# Reading a minibinder's interface with a B3/B4 domain protein

The surface this binder covers is a patch of helix, strand and loop, where lysines and arginines lie among aromatic and aliphatic side chains. It belongs to a bacterial B3/B4 tRNA-binding domain-containing protein. All structures and binding changes here are computed by a model, not measured.

Target: MKYTVDKSVFELNPDIKFGILVGNDIKNSDTRPEDEERLRKAEAKMREKTKPDEIRELKNVKLYREVVKKSGINPNKYPPSVEAMFKRIVKGGQLPVINALVDLCNAVSIEKGISLGGHDLKDIHEDLEVRYSRKGDVFLPFGSEEYEDVEENELIFTSGNIVQTYKWLWRQSELGKLTLDSKHVFFQLVGFEYEEGSSLYEAMKDIEELIINRFQGNCTKYLVDINNQSIEF

Starting binder: HKYYRQIDPKEAVDKLDENPNAENVFLVAMTLLYGKVEDEDLIYKGIMLIEKYYAKTGDEGVKALIDKLLKYFYRQ

Structure prediction before any mutation:
Amino acid sequence: MKYTVDKSVFELNPDIKFGILVGNDIKNSDTRPEDEERLRKAEAKMREKTKPDEIRELKNVKLYREVVKKSGINPNKYPPSVEAMFKRIVKGGQLPVINALVDLCNAVSIEKGISLGGHDLKDIHEDLEVRYSRKGDVFLPFGSEEYEDVEENELIFTSGNIVQTYKWLWRQSELGKLTLDSKHVFFQLVGFEYEEGSSLYEAMKDIEELIINRFQGNCTKYLVDINNQSIEF
Amino acid sequence: HKYYRQIDPKEAVDKLDENPNAENVFLVAMTLLYGKVEDEDLIYKGIMLIEKYYAKTGDEGVKALIDKLLKYFYRQ
């Protein structure tokens, strides 16, 4: 299966990087006390060091908003999902406990301040793309049974014409959602640097360690950027 | 759920803010879930007001609505 970021996406920011992990034979579970403890510690640490009005100034959040805006999407109306999550956390809220895989991925996302999405490959039947939408692209919103047409010329993450994330980082599809039964998962992280100590590098390292050690799966890592715009997995 | 798409979400949230009661909590919760609300600030405010109502009343039905809203809006 191929994953491609269209070259027009790098015109929005030439430094953008897509960290990919493909996990196989993952053994998910209900959330354990130690899994939830990691999530709650991540939330508490962010709450300690960041005020609600500072979320937009977090390094990656600021850059996501700039890419979203340059692509023609209003980031105030359709913020990256991590901005909404972080805002809730720093205002004293908690993320829901869903399952170990989702909760630990959210913990890493909070710890590193980075966008991270997991997509169950059982629901992904066509090549994956980050591209502008076109006529015929459809989106099944989370919790819905009805497909919606998408507007043309909007930035999306998609499997063929079936959108996985609408308005790039805003909302995920019902198709590809992680469940207790998820075994083969495509992880997509979005950053702007890939060196030791960078949020992207460290988040990918942590997700790999979780896949191998917590979930007893196999993991392959890829980096997609302006110099290497597609991978096959 | 076509009915909730016809509800002005700002008006529903303002009504709950002015008159905290179970009927207005339910209206906001259903409007957020089924009204295709896209305004993140309204979503946040609506959920916060419902949480405030639960904190004051201890209504377990309202707690169930909160859990559903959080899973819907804050799942990556």

The binder has 76 residues, and every target residue named below is numbered 77 or higher. Each design is made from, and compared with, the running best.

## 1. V37Q/L70V/Y72S

The binder's loop residue Val37 grazes target Arg171. In helix 5, Leu70 rests against Arg88 and Pro96, and Tyr72 against Phe142 and Gly143. What affinity change is expected from V37Q/L70V/Y72S?

Prediction: A large increase, making this the running best. Gln37 hydrogen-bonds to Arg171, Val70 keeps leucine's partners, and Ser72 only brushes the target. The new bond may help, but the three mutations share the credit.

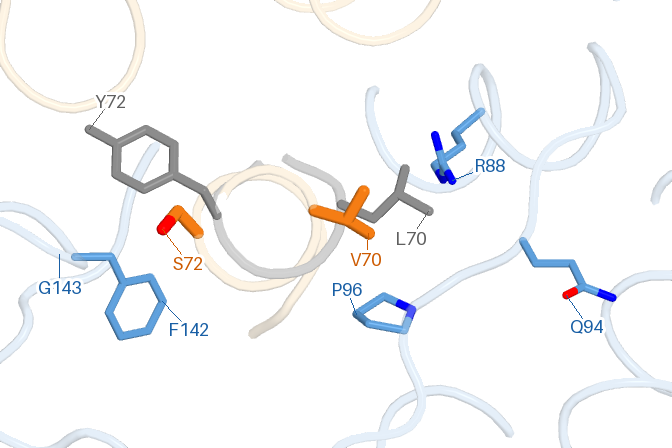
L70V and Y72S near target Arg88, Pro96 and Phe142, with old side chains gray, new ones orange and target residues blue. Only one of the repeated predictions is pictured each time, with dashes for its possible hydrogen bonds; the text goes by what most predictions agree on, which may be fewer bonds.

## 2. Y34D

Tyr34, in helix 3, just reaches target Gly143. Keep or toss Y34D?

Prediction: Toss; modelled binding worsens. Asp34 finds no lasting partner, and Gln37 loses its bond to Arg171, so the cost may be indirect.

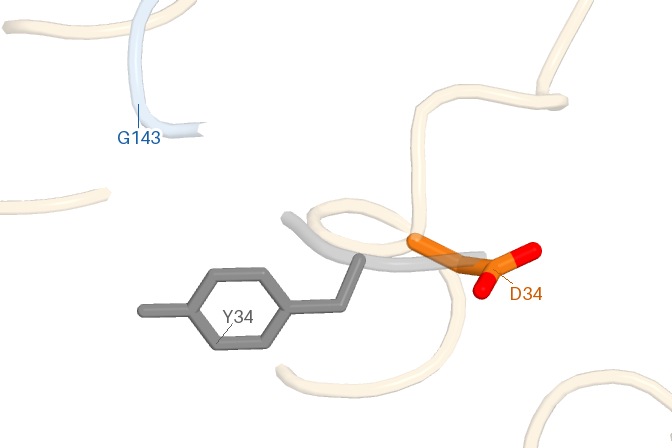
Y34D beside target Gly143.

## 3. Q37G

Gln37 hydrogen-bonds to target Arg171. Is Q37G a poorer binder than the running best?

Prediction: Yes, poorer. Gly37 only skims Tyr78. Losing the bond and loosening the loop are both plausible causes.

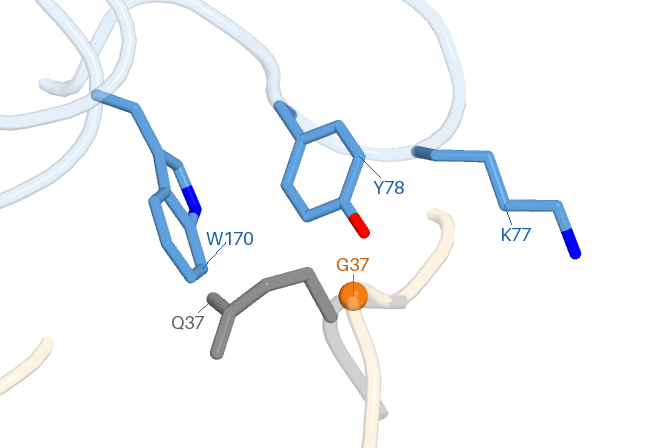
Q37G near target Lys77, Tyr78 and Trp170, with the old binder laid onto the new pose.

## 4. Y44L/S72K

Tyr44, in helix 4, lies against target Lys87 and Lys91, while Ser72 grazes Phe142 and Arg171. Is Y44L/S72K likely to make the binder stickier?

Prediction: Yes, likely stickier, and both mutations carry forward. Leu44 contacts Arg88 as well as both lysines, while Lys72 only brushes Phe142. Leucine may suit the hydrocarbon stems of those basic residues, though neither mutation is tested alone.

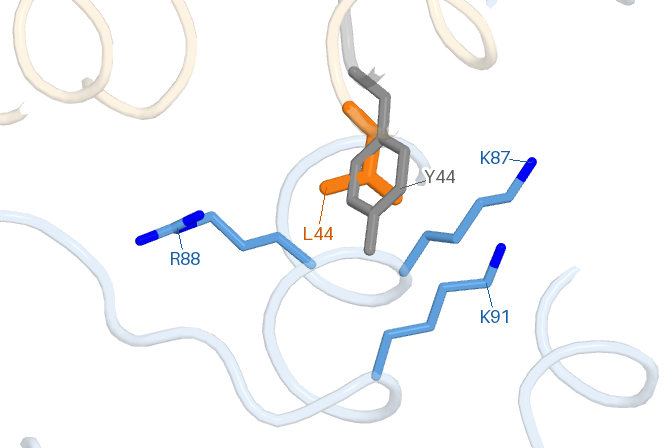
Y44L among target Lys87, Arg88 and Lys91.

## 5. Y74D

Tyr74, in the binder's tail loop, rests on target Ala84, Met85 and Arg88. Any binding penalty from Y74D?

Prediction: Yes, a large one. The binder shifts, and Asp74 meets Ile98 instead. A short, charged side chain probably cannot replace the ring's broad packing surface.

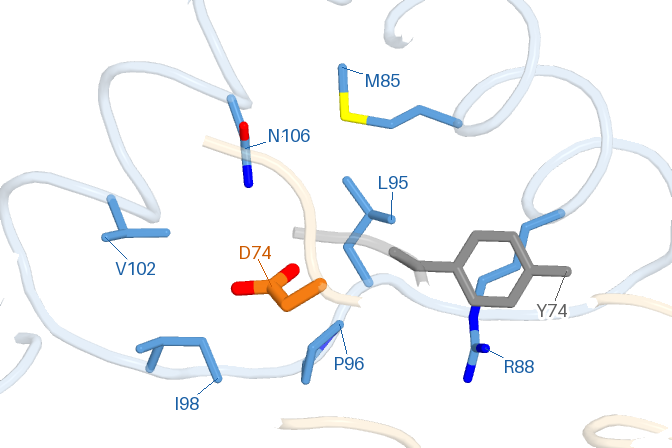
Y74D with target Met85, Arg88 and Ile98.

## 6. Y74A

The same Tyr74, against target Ala84, Met85 and Arg88, now becomes alanine. Would you expect Y74A to help the binder engage?

Prediction: No, it should greatly hinder engagement. The binder again shifts, leaving Ala74 against Ile98. Since a neutral replacement also suffers, the missing ring explains both results better than charge does.

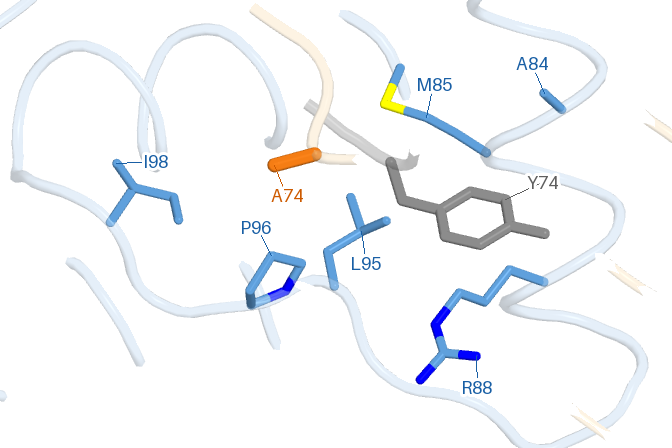
Y74A with target Ala84, Met85, Arg88 and Ile98.

## 7. Q76W

Gln76, the binder's last residue, hydrogen-bonds to target Ser81 and touches Met85. What affinity change is expected from Q76W?

Prediction: An increase, giving a new running best. Trp76 covers Ser81, Ala84 and Met85 and hydrogen-bonds to the Trp170 backbone, while Tyr74 gives up Ala84 and Met85. The indole likely fits because it combines a wide nonpolar face with a hydrogen-bond donor.

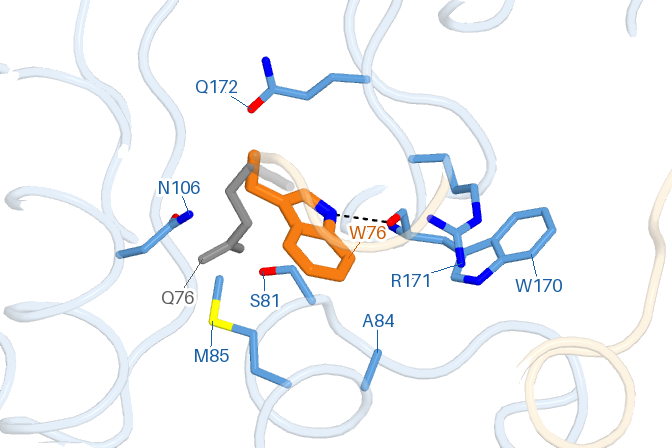
Q76W beside target Ser81, Ala84, Met85 and Trp170.

## 8. I43V/W76Q

Ile43, in helix 4, grazes target Trp170 and Arg171; Trp76 covers Ser81, Ala84 and Met85. Keep or toss I43V/W76Q?

Prediction: Toss; computed binding weakens. Val43 makes no stable contact, and Gln76 retains only Met85. Undoing the tryptophan's gain could explain this, leaving valine's effect uncertain.

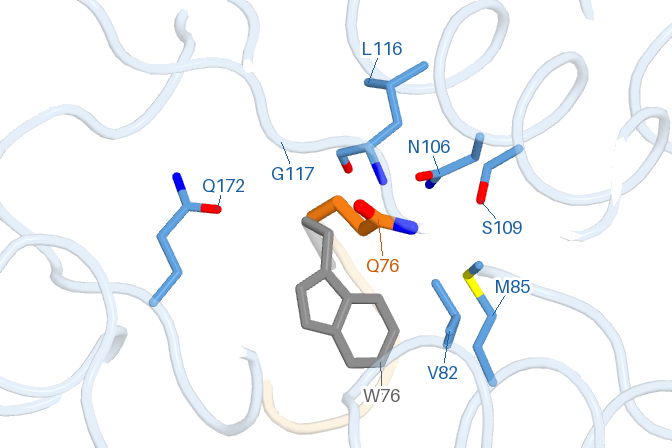
W76Q near target Val82, Met85 and Leu116.

## 9. I43Y/E51W/Y74W

Ile43 skims target Trp170 and Arg171, Glu51 in helix 4 forms a salt bridge with Arg88, and Tyr74 lies against Arg88 and Leu95. Is I43Y/E51W/Y74W a poorer binder than the running best?

Prediction: Yes, far poorer. The binder cannot be placed reliably, so there are no contacts to interpret. Three larger side chains may crowd the interface, and tryptophan cannot keep the salt bridge.

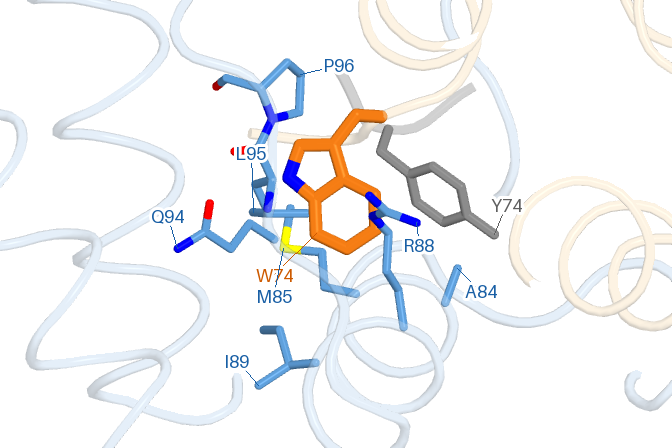
Y74W near target Arg88 and Leu95, with the variant laid onto the earlier design's pose.

## 10. R75L/W76Q

In the tail, Arg75 contacts target Ile98, Phe142 and Lys177 and hydrogen-bonds to the Leu178 backbone. Trp76 spans Ser81, Ala84 and Met85. Is R75L/W76Q likely to make the binder stickier?

Prediction: No, likely far less sticky. Leu75 keeps only Ile98, while Gln76 bonds to Ser109 and the Leu116 backbone. The drop exceeds that of design 8, which also has W76Q, suggesting that arginine's reach and hydrogen bond matter.

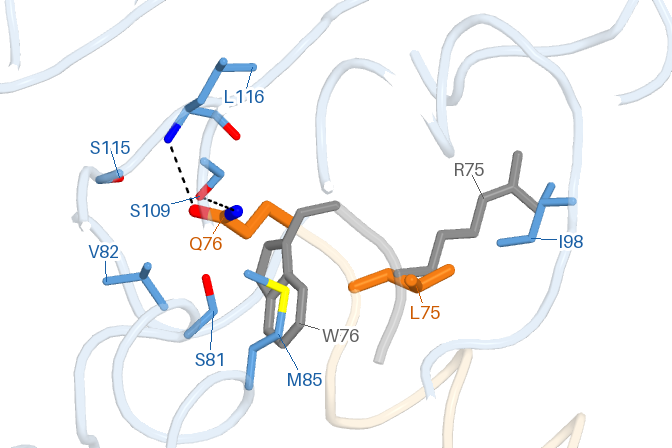
R75L and W76Q with target Ile98, Ser109 and Leu116.

## 11. V70E/K72L

Val70 sits against target Arg88 and Pro96, and Lys72 brushes Phe142 and Arg171. Any binding penalty from V70E/K72L?

Prediction: Yes, a penalty. Glu70 gains a salt bridge to Arg88 and Leu72 settles on Phe142, so their own contacts do not explain it. The cost may lie at Arg171, which loses its bonds to binder Glu40 and the Phe73 backbone.

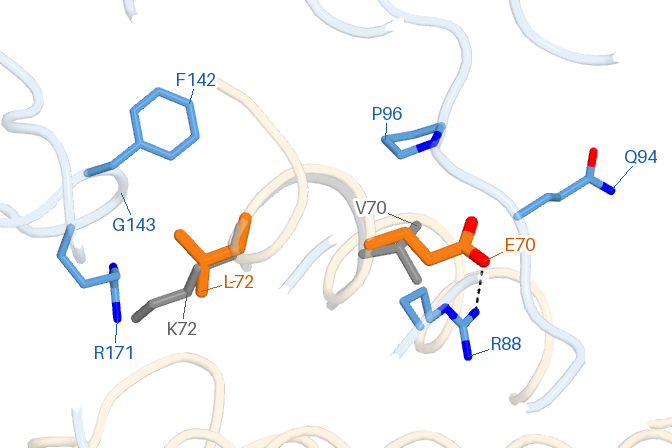
V70E and K72L near target Arg88, Pro96, Phe142 and Arg171.

## 12. L27D/M48E/W76R

Leu27, in helix 3, has no regular target partner. Met48, in helix 4, touches target Lys91, and Trp76 covers Ser81, Ala84 and Met85. Would you expect L27D/M48E/W76R to help engagement?

Prediction: No, it should hinder it. Asp27 stays unpaired, Glu48 forms a salt bridge with Lys91, and Arg76 keeps most of tryptophan's contacts but loses Ala84. Poorer packing, or a fold unsettled by Asp27, might outweigh the new bridge.

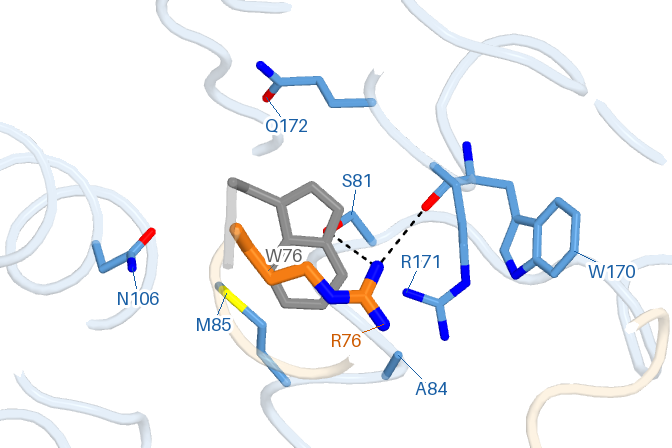
W76R beside target Ser81, Ala84, Met85 and Trp170.

## 13. E38H

Loop residue Glu38 leans on target Tyr78 and hydrogen-bonds to it. What affinity change is expected from E38H?

Prediction: A decrease. His38 only grazes Tyr78 and Trp170. The flexible carboxylate is probably better placed to accept that hydrogen bond.

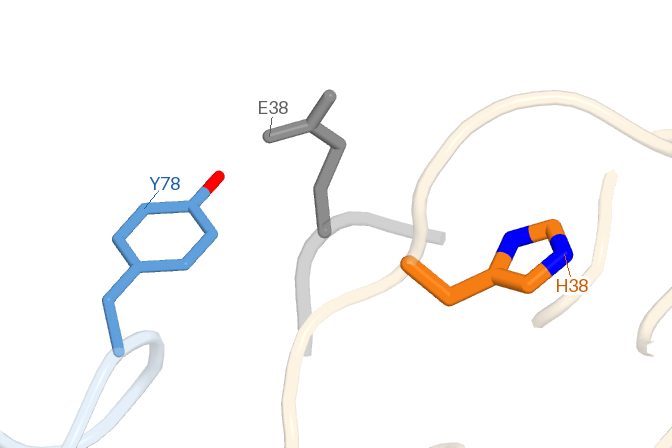
E38H beside target Tyr78.

## 14. I47M/E51N/V70E

All three positions meet target Arg88: Ile47 lightly from helix 4, Glu51 through a salt bridge, and Val70 through packing. Keep or toss I47M/E51N/V70E?

Prediction: Toss; expected binding falls sharply, and no trustworthy arrangement of the complex emerges. As in design 9, removing Glu51's charge is one suspect among three mutations.

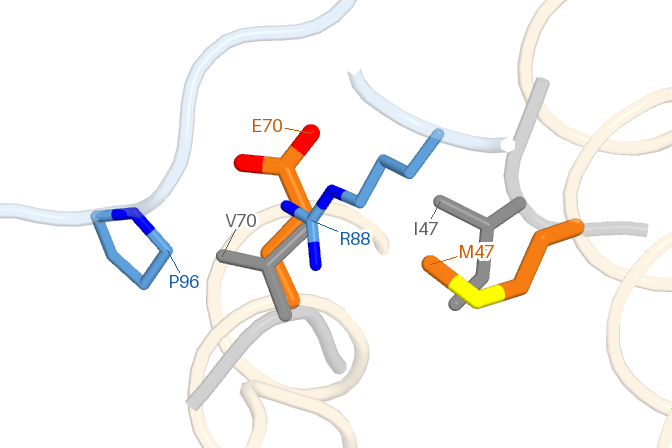
I47M and V70E near target Arg88 and Pro96.

## 15. E40D

Glu40, in helix 4, touches target Pro79 and Ala84, hydrogen-bonds to Trp170, forms a salt bridge with Arg171 and pairs backbones with Lys77. Is E40D a poorer binder than the running best?

Prediction: No, a better one, and it becomes the running best. Asp40 gives up Ala84 and the salt bridge but keeps the rest, and both it and Ile43 now nestle against Trp170. The shorter side chain may allow a snugger fit there.

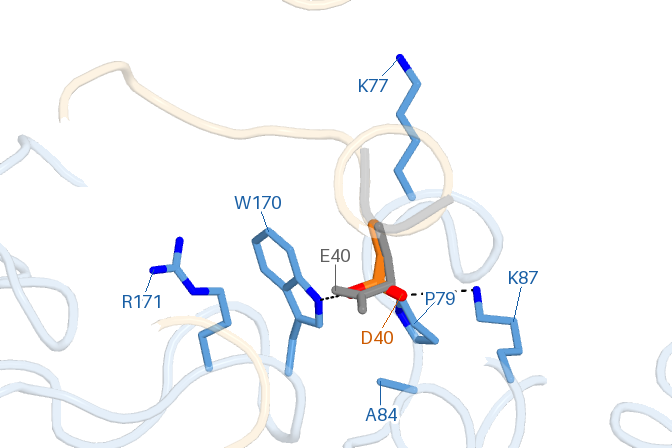
E40D among target Lys77, Pro79, Trp170 and Arg171.

## 16. Y74K

Tyr74 lies against target Arg88 and Leu95. Is Y74K likely to make the binder stickier?

Prediction: No, likely much less sticky, with no dependable placement on the target. Lysine's length apparently cannot substitute for the ring, and its charge may repel Arg88.

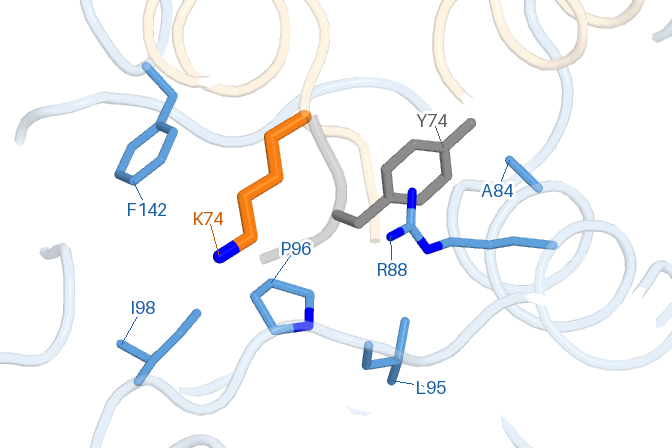
Y74K near target Arg88, Leu95 and Pro96.

## 17. I43E/E51D

Ile43 rests on target Trp170, and Glu51 pairs with Arg88. Any binding penalty from I43E/E51D?

Prediction: Yes, a heavy one. Glu43 trades Trp170 for a salt bridge with Arg171, Asp51 loses Arg88, and Asp40's hydrogen bond to Trp170 disappears. Aspartate seems too short at 51, and charge may be unwelcome at 43, but the effects cannot be separated.

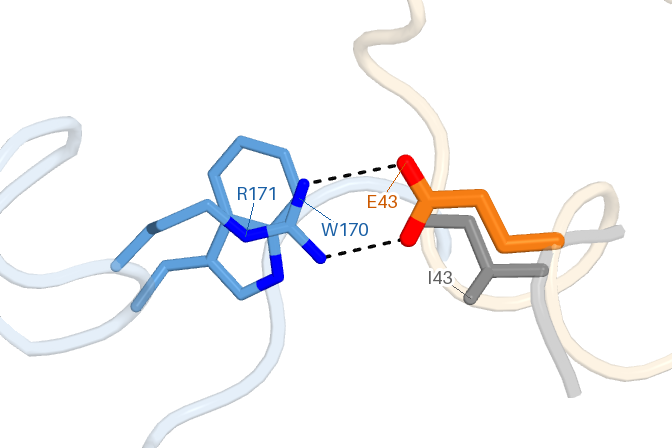
I43E beside target Trp170 and Arg171.

## What this target wants

The best design overall is design 15, which carries V37Q/E40D/Y44L/L70V/Y72K/Q76W and is predicted to bind far better than the start.

Final binder: HKYYRQIDPKEAVDKLDENPNAENVFLVAMTLLYGKQEDDDLILKGIMLIEKYYAKTGDEGVKALIDKLVKKFYRW

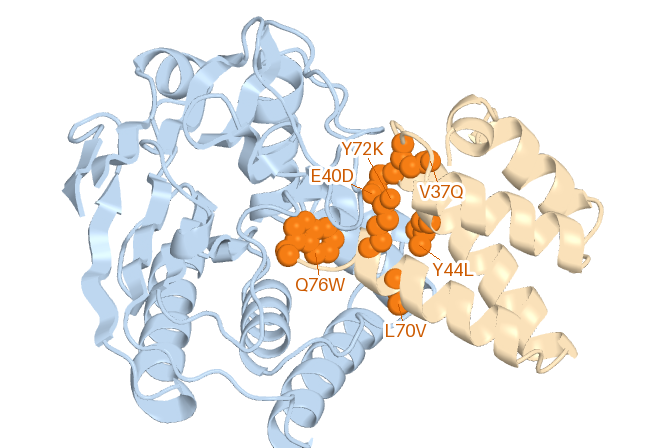
The final complex, with the target pale blue, the binder pale orange and side chains that differ from the start as orange spheres.

The predictions favor three large side chains in the binder's tail: Tyr74 against target Arg88 and Leu95, Arg75 reaching the Leu178 backbone, and Trp76 over Ser81, Ala84 and Met85. The evidence is strongest for Tyr74, where every lone substitution tried is very costly.

Elsewhere in the binder, they favor glutamine over glycine at 37, glutamate at 38 for target Tyr78, and a short acid at 40 beside target Trp170. Combined mutations suggest, less firmly, aliphatic residues at 43, 44 and 70, and a glutamate at 51 long enough to reach Arg88.

They disfavor small or charged residues at 74, aspartate at 34, and trading nonpolar side chains for acids to gain salt bridges. Designs 11, 12 and 17 each gain such a bridge yet lose predicted affinity, while design 15 gives one up and improves.